Substitutions in a helical minibinder against Funneliformis 8164_t:CDS:1

A loop phenylalanine stands out at this site on the Funneliformis protein 8164_t:CDS:1, forming a greasy patch with the isoleucine beside it. Nearby lie an arginine, an aspartate and several tyrosines. All structures and binding effects here come from modelling, and none is an experimental measurement.

Target, possibly one domain of the protein: MLEILEDDEYYDITIEVELISKWIDKLETTDKIAASYDFNLLISLRGRLPGHLFHEVCGDKFPTVSIIKVKGSDEILGGYNPIAWSSGIFSSYDRTRESFIFSFKDNDISNHILSRVMNEQRATYNRNDYGPTFGYSDLTISQNYGNKCIMSDYEKPIRETKDRFDIEVCEIFLLTKIDAD

Starting binder, 63 residues: MEEERRARVQKLLEEKDRAEKIAKKEYKKLKKENASPEALKKFEKRLSEMQDAYFDLFNFLEQ

Here is the predicted structure of the unmutated complex.
Amino acid sequence: MLEILEDDEYYDITIEVELISKWIDKLETTDKIAASYDFNLLISLRGRLPGHLFHEVCGDKFPTVSIIKVKGSDEILGGYNPIAWSSGIFSSYDRTRESFIFSFKDNDISNHILSRVMNEQRATYNRNDYGPTFGYSDLTISQNYGNKCIMSDYEKPIRETKDRFDIEVCEIFLLTKIDAD
Amino acid sequence: MEEERRARVQKLLEEKDRAEKIAKKEYKKLKKENASPEALKKFEKRLSEMQDAYFDLFNFLEQ
Repeated sequence: MLEILEDDEYYDITIEVELISKWIDKLETTDKIAASYDFNLLISLRGRLPGHLFHEVCGDKFPTVSIIKVKGSDEILGGYNPIAWSSGIFSSYDRTRESFIFSFKDNDISNHILSRVMNEQRATYNRNDYGPTFGYSDLTISQNYGNKCIMSDYEKPIRETKDRFDIEVCEIFLLTKIDAD
Repeated sequence: MEEERRARVQKLLEEKDRAEKIAKKEYKKLKKENASPEALKKFEKRLSEMQDAYFDLFNFLEQ
């Protein structure tokens, strides 16, 4: 069960899972899903996500979807990472062509942004003191540095502002594919 | 000019890479010399601040 928003409507939760699944499989919104994904909760925290906790729990697990409810806003931000998260005190980037970030606004699933990776060499940013971070700054989750969205390595911005934001709720899921046979 | 801005960003990334390579060598030396936990923590804090400073400069140039 996805726990994205306390005030979220039931159909929004169901649609978000199906929509994200279609994005992973590169299907149109009108296409029938040939397979579905189970979203298995790894982390659910209110307020903040320490980077060391994120890497301890999620570091060797893939694929993952990270969901961030922005405090004081209707925004839900997120990212899909198909590969394991690296760790270490030195920054590094991992490569994939299949990662994407996204946002939903005003609890309205039709008001969404999908932003796929453009510079695959900087698909994810990895450091022990950072949470799930995509691109150089496209979606940055860091307790100490601050949370931001500034387009750099992904095809479009997922927020209208470059201002720092606070997290109301963070949930991270491990995805397992369910074949339809 | 956009070309000039791209050149500044590229130079910044090259400077960051050089600084990180120097820091990696320093870290290896500290470990080899069995530096105290306090010295290692101080190094890690300085490293984090350096990496965040480059992150800020990059974001400023991309505005």

The binder's second helix runs along the site, while its first helix helps cover the target's I89 and F90.

Variant 1. Carrying F55P and N59P, the binder is predicted to bind far worse than the starting design. No reliable pose emerges. Originally F55 lies against the target's Y125, Y136 and Y145, and N59 hydrogen-bonds to Y145. Proline lacks a backbone NH, so two of them probably disrupt the second helix.

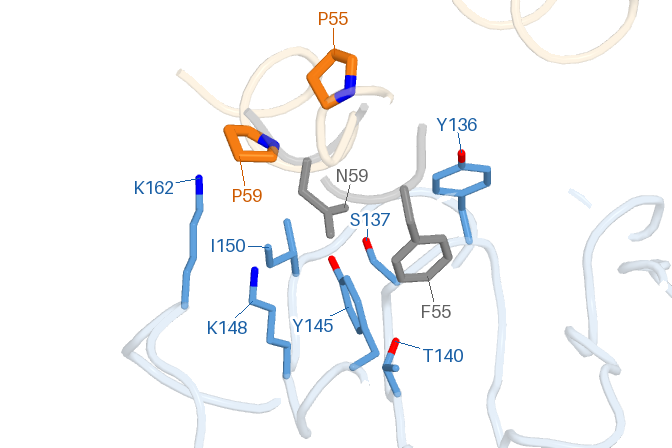
F55P and N59P overlaid on the earlier pose near target Y136, Y145 and I150, with old side chains gray, new ones orange and target residues blue. Only one of the repeated predictions is pictured each time, with dashes for its possible hydrogen bonds; the text counts only contacts that most of the models share.

Variant 2. The computed affinity of the A23L and K24L variant comes out far behind the starting design, with no dependable placement. In the first helix, K24 rests on the target's F90 and A23 grazes it. Leucine should suit an aromatic neighbor, but two branched side chains may crowd this spot.

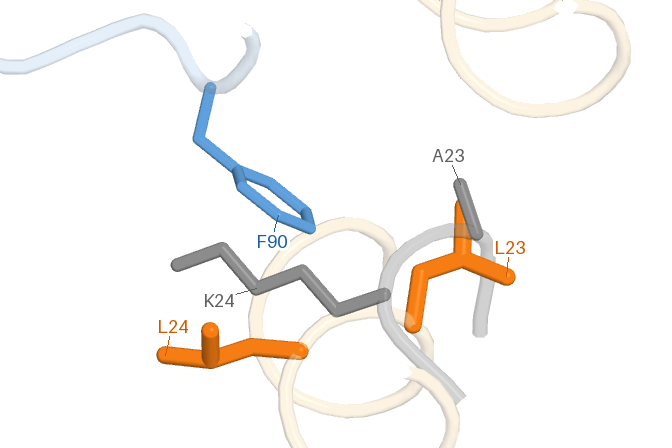
A23L and K24L beside target F90.

Variant 3. Once Y54K and N59L are introduced, the predicted interaction weakens sharply and the pose is uncertain. Leucine cannot reproduce N59's hydrogen bond to the target's Y145. Y54 only brushes the target's Y136, though its ring might support the binder's own fold. Either substitution could be responsible.

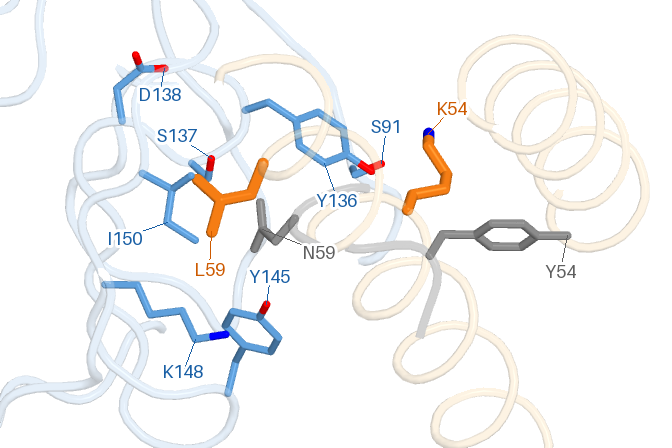
Y54K and N59L overlaid on the earlier pose near target Y136, Y145 and I150.

Variant 4. With K16D and A23L, the binder is expected to bind worse than the starting design, again without a trustworthy pose. The original residues merely skim the target's Y136 and F90, respectively, so lost contacts explain little. A23L appears in two weakened variants, which makes it suspect, but it is never tested alone.

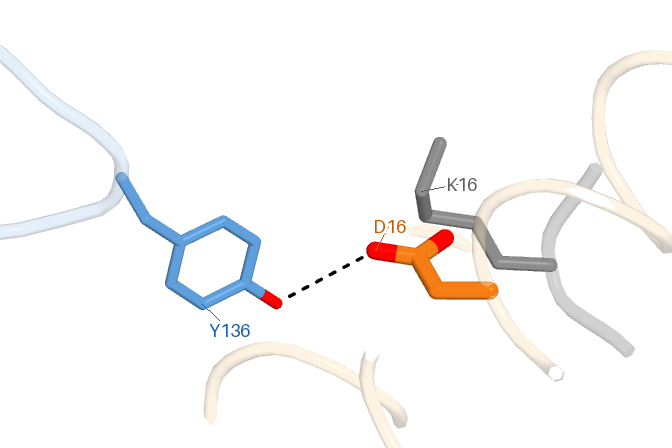
K16D near target Y136.

Variant 5. For D52H with Y54A, modelled affinity falls far below the starting design, and the binder cannot be placed reliably. D52 normally forms a salt bridge with the target's R127 and a hydrogen bond with Y130. Histidine gives up that negative charge, a plausible cost, although Y54 loses its ring at the same time.

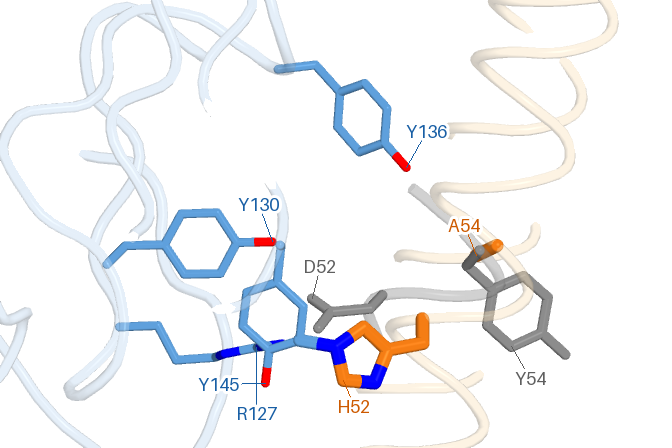
D52H and Y54A near target R127, Y130, Y136 and Y145.

Variant 6. Introducing E44V and S48G weakens the predicted interaction. V44 still leans on the target's I89, but G48 loses serine's hydrogen bonds to the target's R127 and D129. Valine and glycine are also poorer helix formers than the residues they replace, which may contribute.

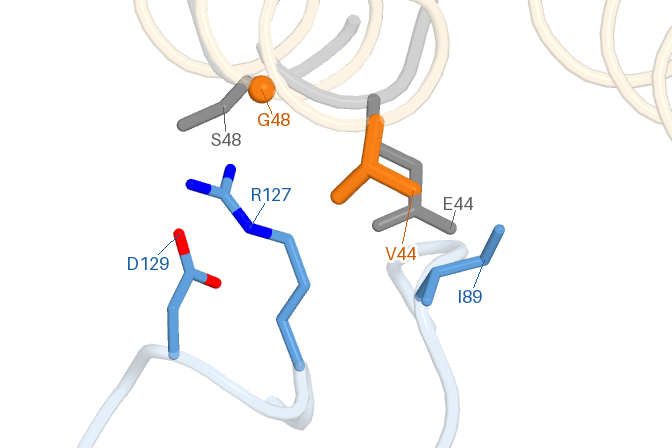
E44V and S48G with target I89, R127 and D129.

Variant 7. Carrying A23S and S48W, the binder is predicted to bind about like the starting design, which stays in place. S23 remains at the fringe of the target's F90. W48 trades serine's hydrogen bonds for one to the target's I89 backbone and spreads over I89, R127, N128 and D129. The added packing may simply offset the lost polar contacts.

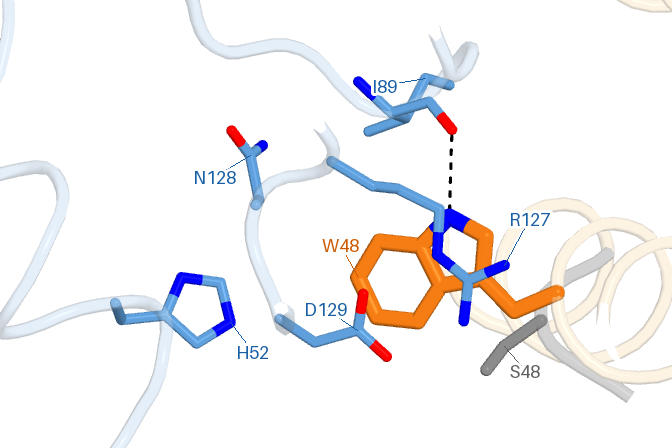
S48W among target I89, R127, N128 and D129.

Variant 8. The predicted affinity of the K16Y and D52K variant comes out behind the starting design. Y16 gains hydrogen bonds to the target's S91 and R127, but K52 loses the salt bridge and the bond to Y130. The pose shifts, and binder F55 leaves the target's Y125 and Y136. Repulsion between the lysine and R127 is a reasonable explanation.

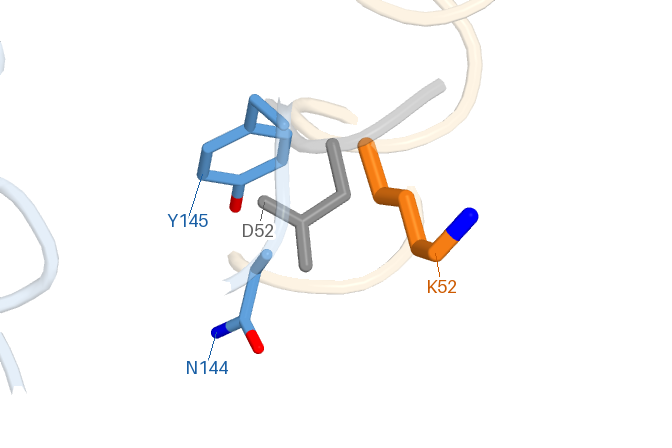
D52K near target N144 and Y145, with the old binder overlaid on the new pose.

Variant 9. Once Q51N and N59R are in, the modelled interaction becomes much weaker, leaving no convincing pose. Q51 had rested on the target's R127, which the shorter asparagine may not reach. R59 puts a positive charge near the target's K148, possibly another penalty. The two effects cannot be separated.

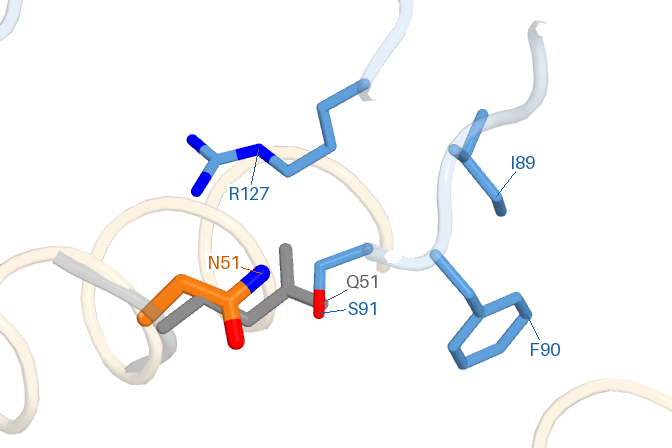
Q51N overlaid on the earlier pose near target I89, F90, S91 and R127.

Variant 10. With E62P and Q63I, the binder should bind much like the starting design, according to the prediction, and neither substitution is kept. The old residues only graze the target's K162, and the new ones make no lasting contact. Proline is presumably tolerated here because the helix is already ending.

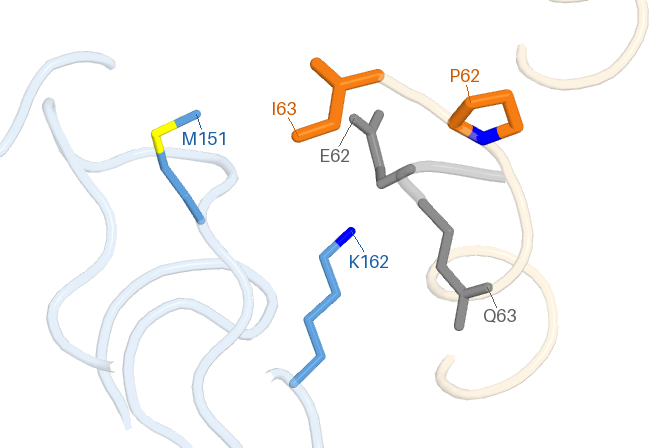
E62P and Q63I near target M151 and K162.

Variant 11. The K24W and L47A variant trails the starting design badly in computed affinity, and its placement is unresolved. Both original residues cover the target's F90, and L47 also covers I89. Alanine probably leaves a gap over this hydrophobic patch, while tryptophan may be too bulky at the neighboring position.

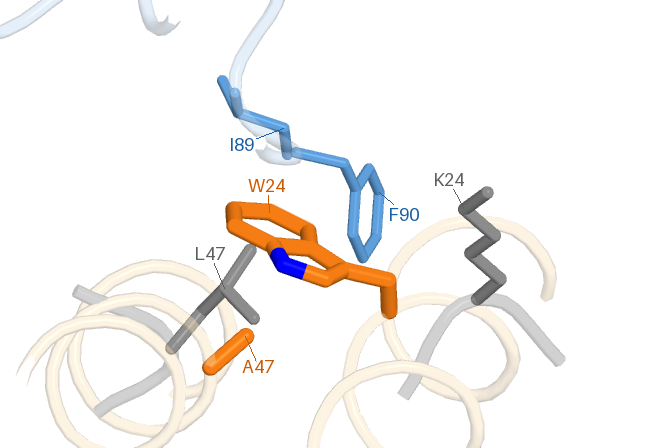
K24W and L47A overlaid on the earlier pose at target I89 and F90.

Variant 12. Once F55R and N59Y are introduced, the predicted interaction strengthens greatly, making this the best design so far. R55 keeps phenylalanine's packing on the target's Y125 and Y145 and adds hydrogen bonds to Y130, S137 and the Y136 backbone. Arginine plausibly suits this tyrosine cluster because its flat, charged tip can both lie against rings and donate hydrogen bonds. Y59 retains contact with the target's I150 but loses the bond to Y145. Both substitutions carry forward.

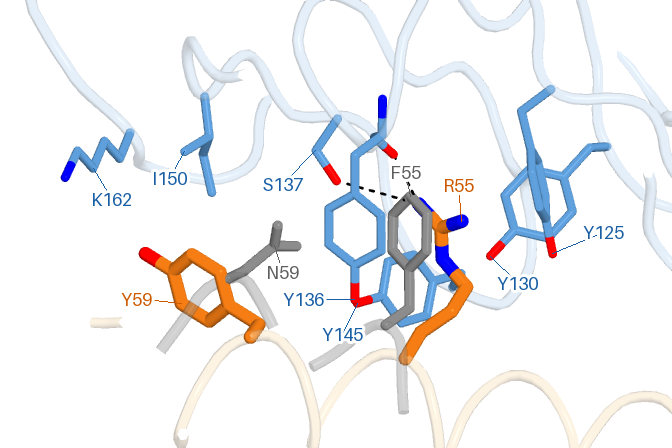
F55R and N59Y among target Y125, Y130, Y136, S137, Y145 and I150.

Variant 13. Carrying E15D and R55M, the binder is predicted to bind worse than the best design so far. Position 15 makes no sustained contact either way. M55 nestles among four target tyrosines but lacks arginine's side-chain hydrogen bonds, suggesting that hydrophobic filling alone is worth less here.

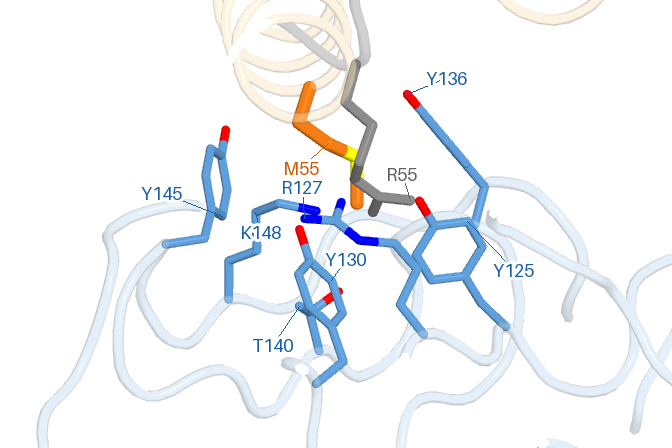
R55M among target Y125, Y130, Y136 and Y145.

Variant 14. The modelled affinity of the F43L and R55M variant lands far behind the best design so far, with no credible pose. Arginine's hydrogen bonds are again removed, and so is the F43 ring that sits on the target's I89. The drop exceeds that of variant 13, hinting that F43 matters for the interface or the fold.

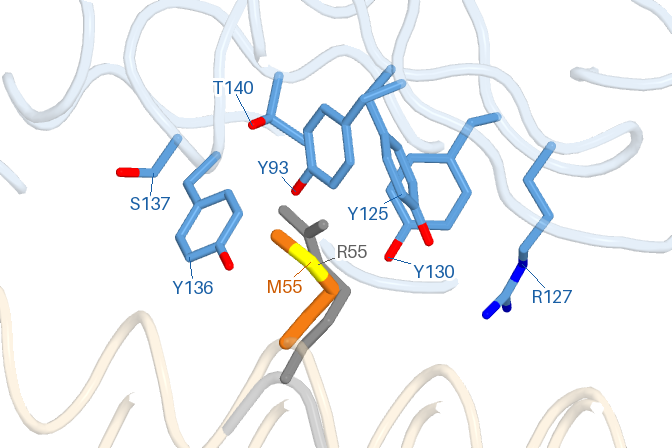
R55M near target Y125, Y130, Y136 and S137.

Variant 15. When E44V and S48Y are added to the best design so far, the computed interaction weakens. V44 keeps touching the target's I89. Y48 replaces serine's bonds to the target's R127 and D129 with packing and a bond to the I89 backbone, much as tryptophan did without penalty. That casts suspicion on E44V, shared with variant 6, though its contacts show no cause.

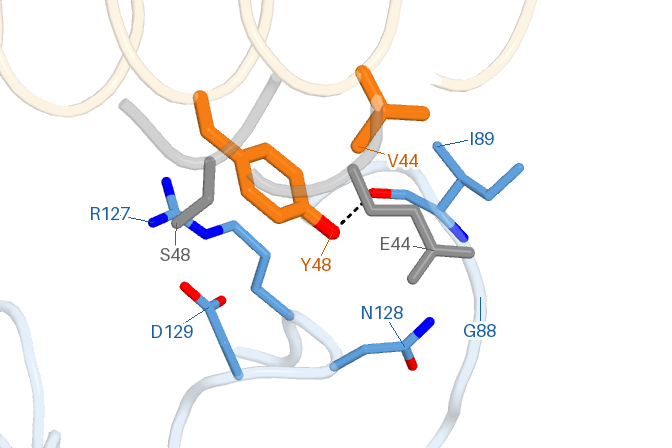
E44V and S48Y near target I89, R127 and D129.

Variant 16. With Q51Y and F58W, the binder is predicted to bind better than the best design so far, and both substitutions are kept. Y51 loses glutamine's bond to the target's I89 backbone but keeps the one to the S91 backbone, and its ring lies against F90, S91 and R127. W58 settles on the target's Y136, which F58 was only brushing. Binder Y59 also gains contact with the target's S137, Y145 and K148. Broader aromatic coverage probably helps, though neither substitution is isolated.

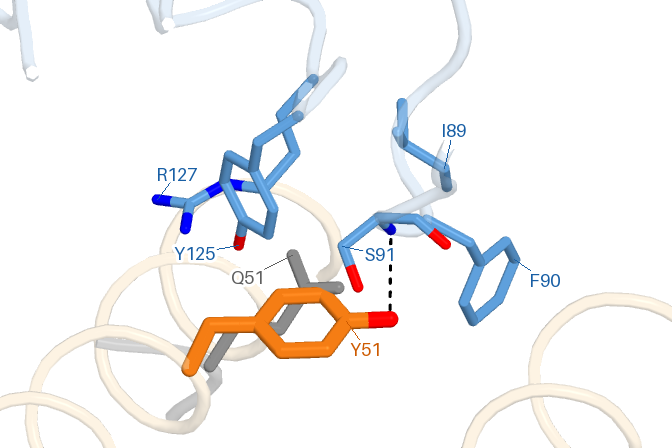
Q51Y against target F90, S91 and R127.

Variant 17. The expected affinity of the K16Q and Y59E variant comes out roughly even with the best design so far, so it is not adopted. Q16 just reaches the target's Y136. E59 still contacts the target's Y145 and I150, and adds a hydrogen bond to Y145 and a salt bridge with K148. These polar interactions apparently compensate for the missing ring.

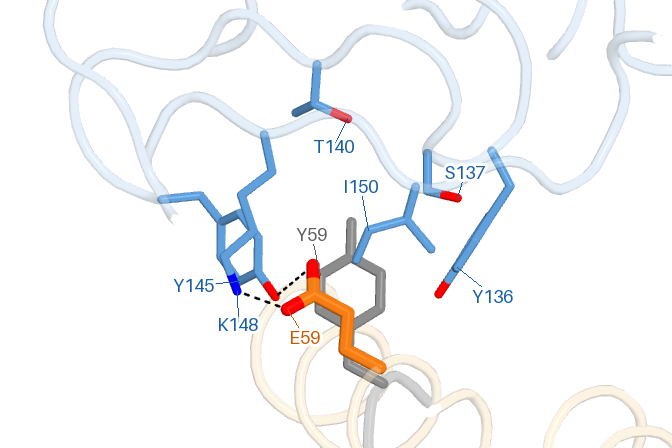
Y59E near target Y145, K148 and I150.

The best design overall is variant 16, carrying Q51Y, F55R, F58W and N59Y. It is predicted to bind far better than the start, with a confidently modelled interface.

Final binder: MEEERRARVQKLLEEKDRAEKIAKKEYKKLKKENASPEALKKFEKRLSEMYDAYRDLWYFLEQ

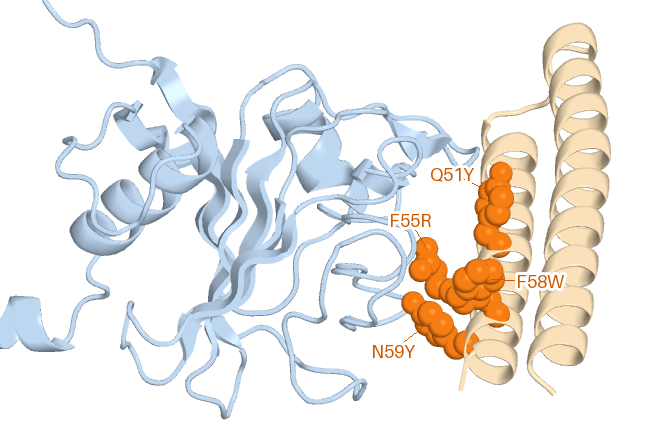
The final complex, with the target pale blue, the binder pale orange and side chains that differ from the start as orange spheres.

The predictions favor a binder that covers the target's I89 and F90 with hydrophobic surface, here from K24, Y27, F43 and L47. In the middle of the site, they favor an acidic residue at binder position 52 facing the target's R127, and arginine at 55 to pack and hydrogen-bond among its tyrosines. Large aromatics at 51 and 58 do well together, reaching the target's F90 and Y136. Position 59 accepts tyrosine or glutamate beside the target's Y145, K148 and I150, and position 48 accepts serine or tryptophan.

The predictions argue against proline within the second helix, histidine or lysine at 52, methionine at 55, and smaller side chains at 43 or 47. Leucine at 23, valine at 44, and replacements of K24 or Y54 also deserve caution. Because every variant pairs two substitutions, each of these preferences remains an inference.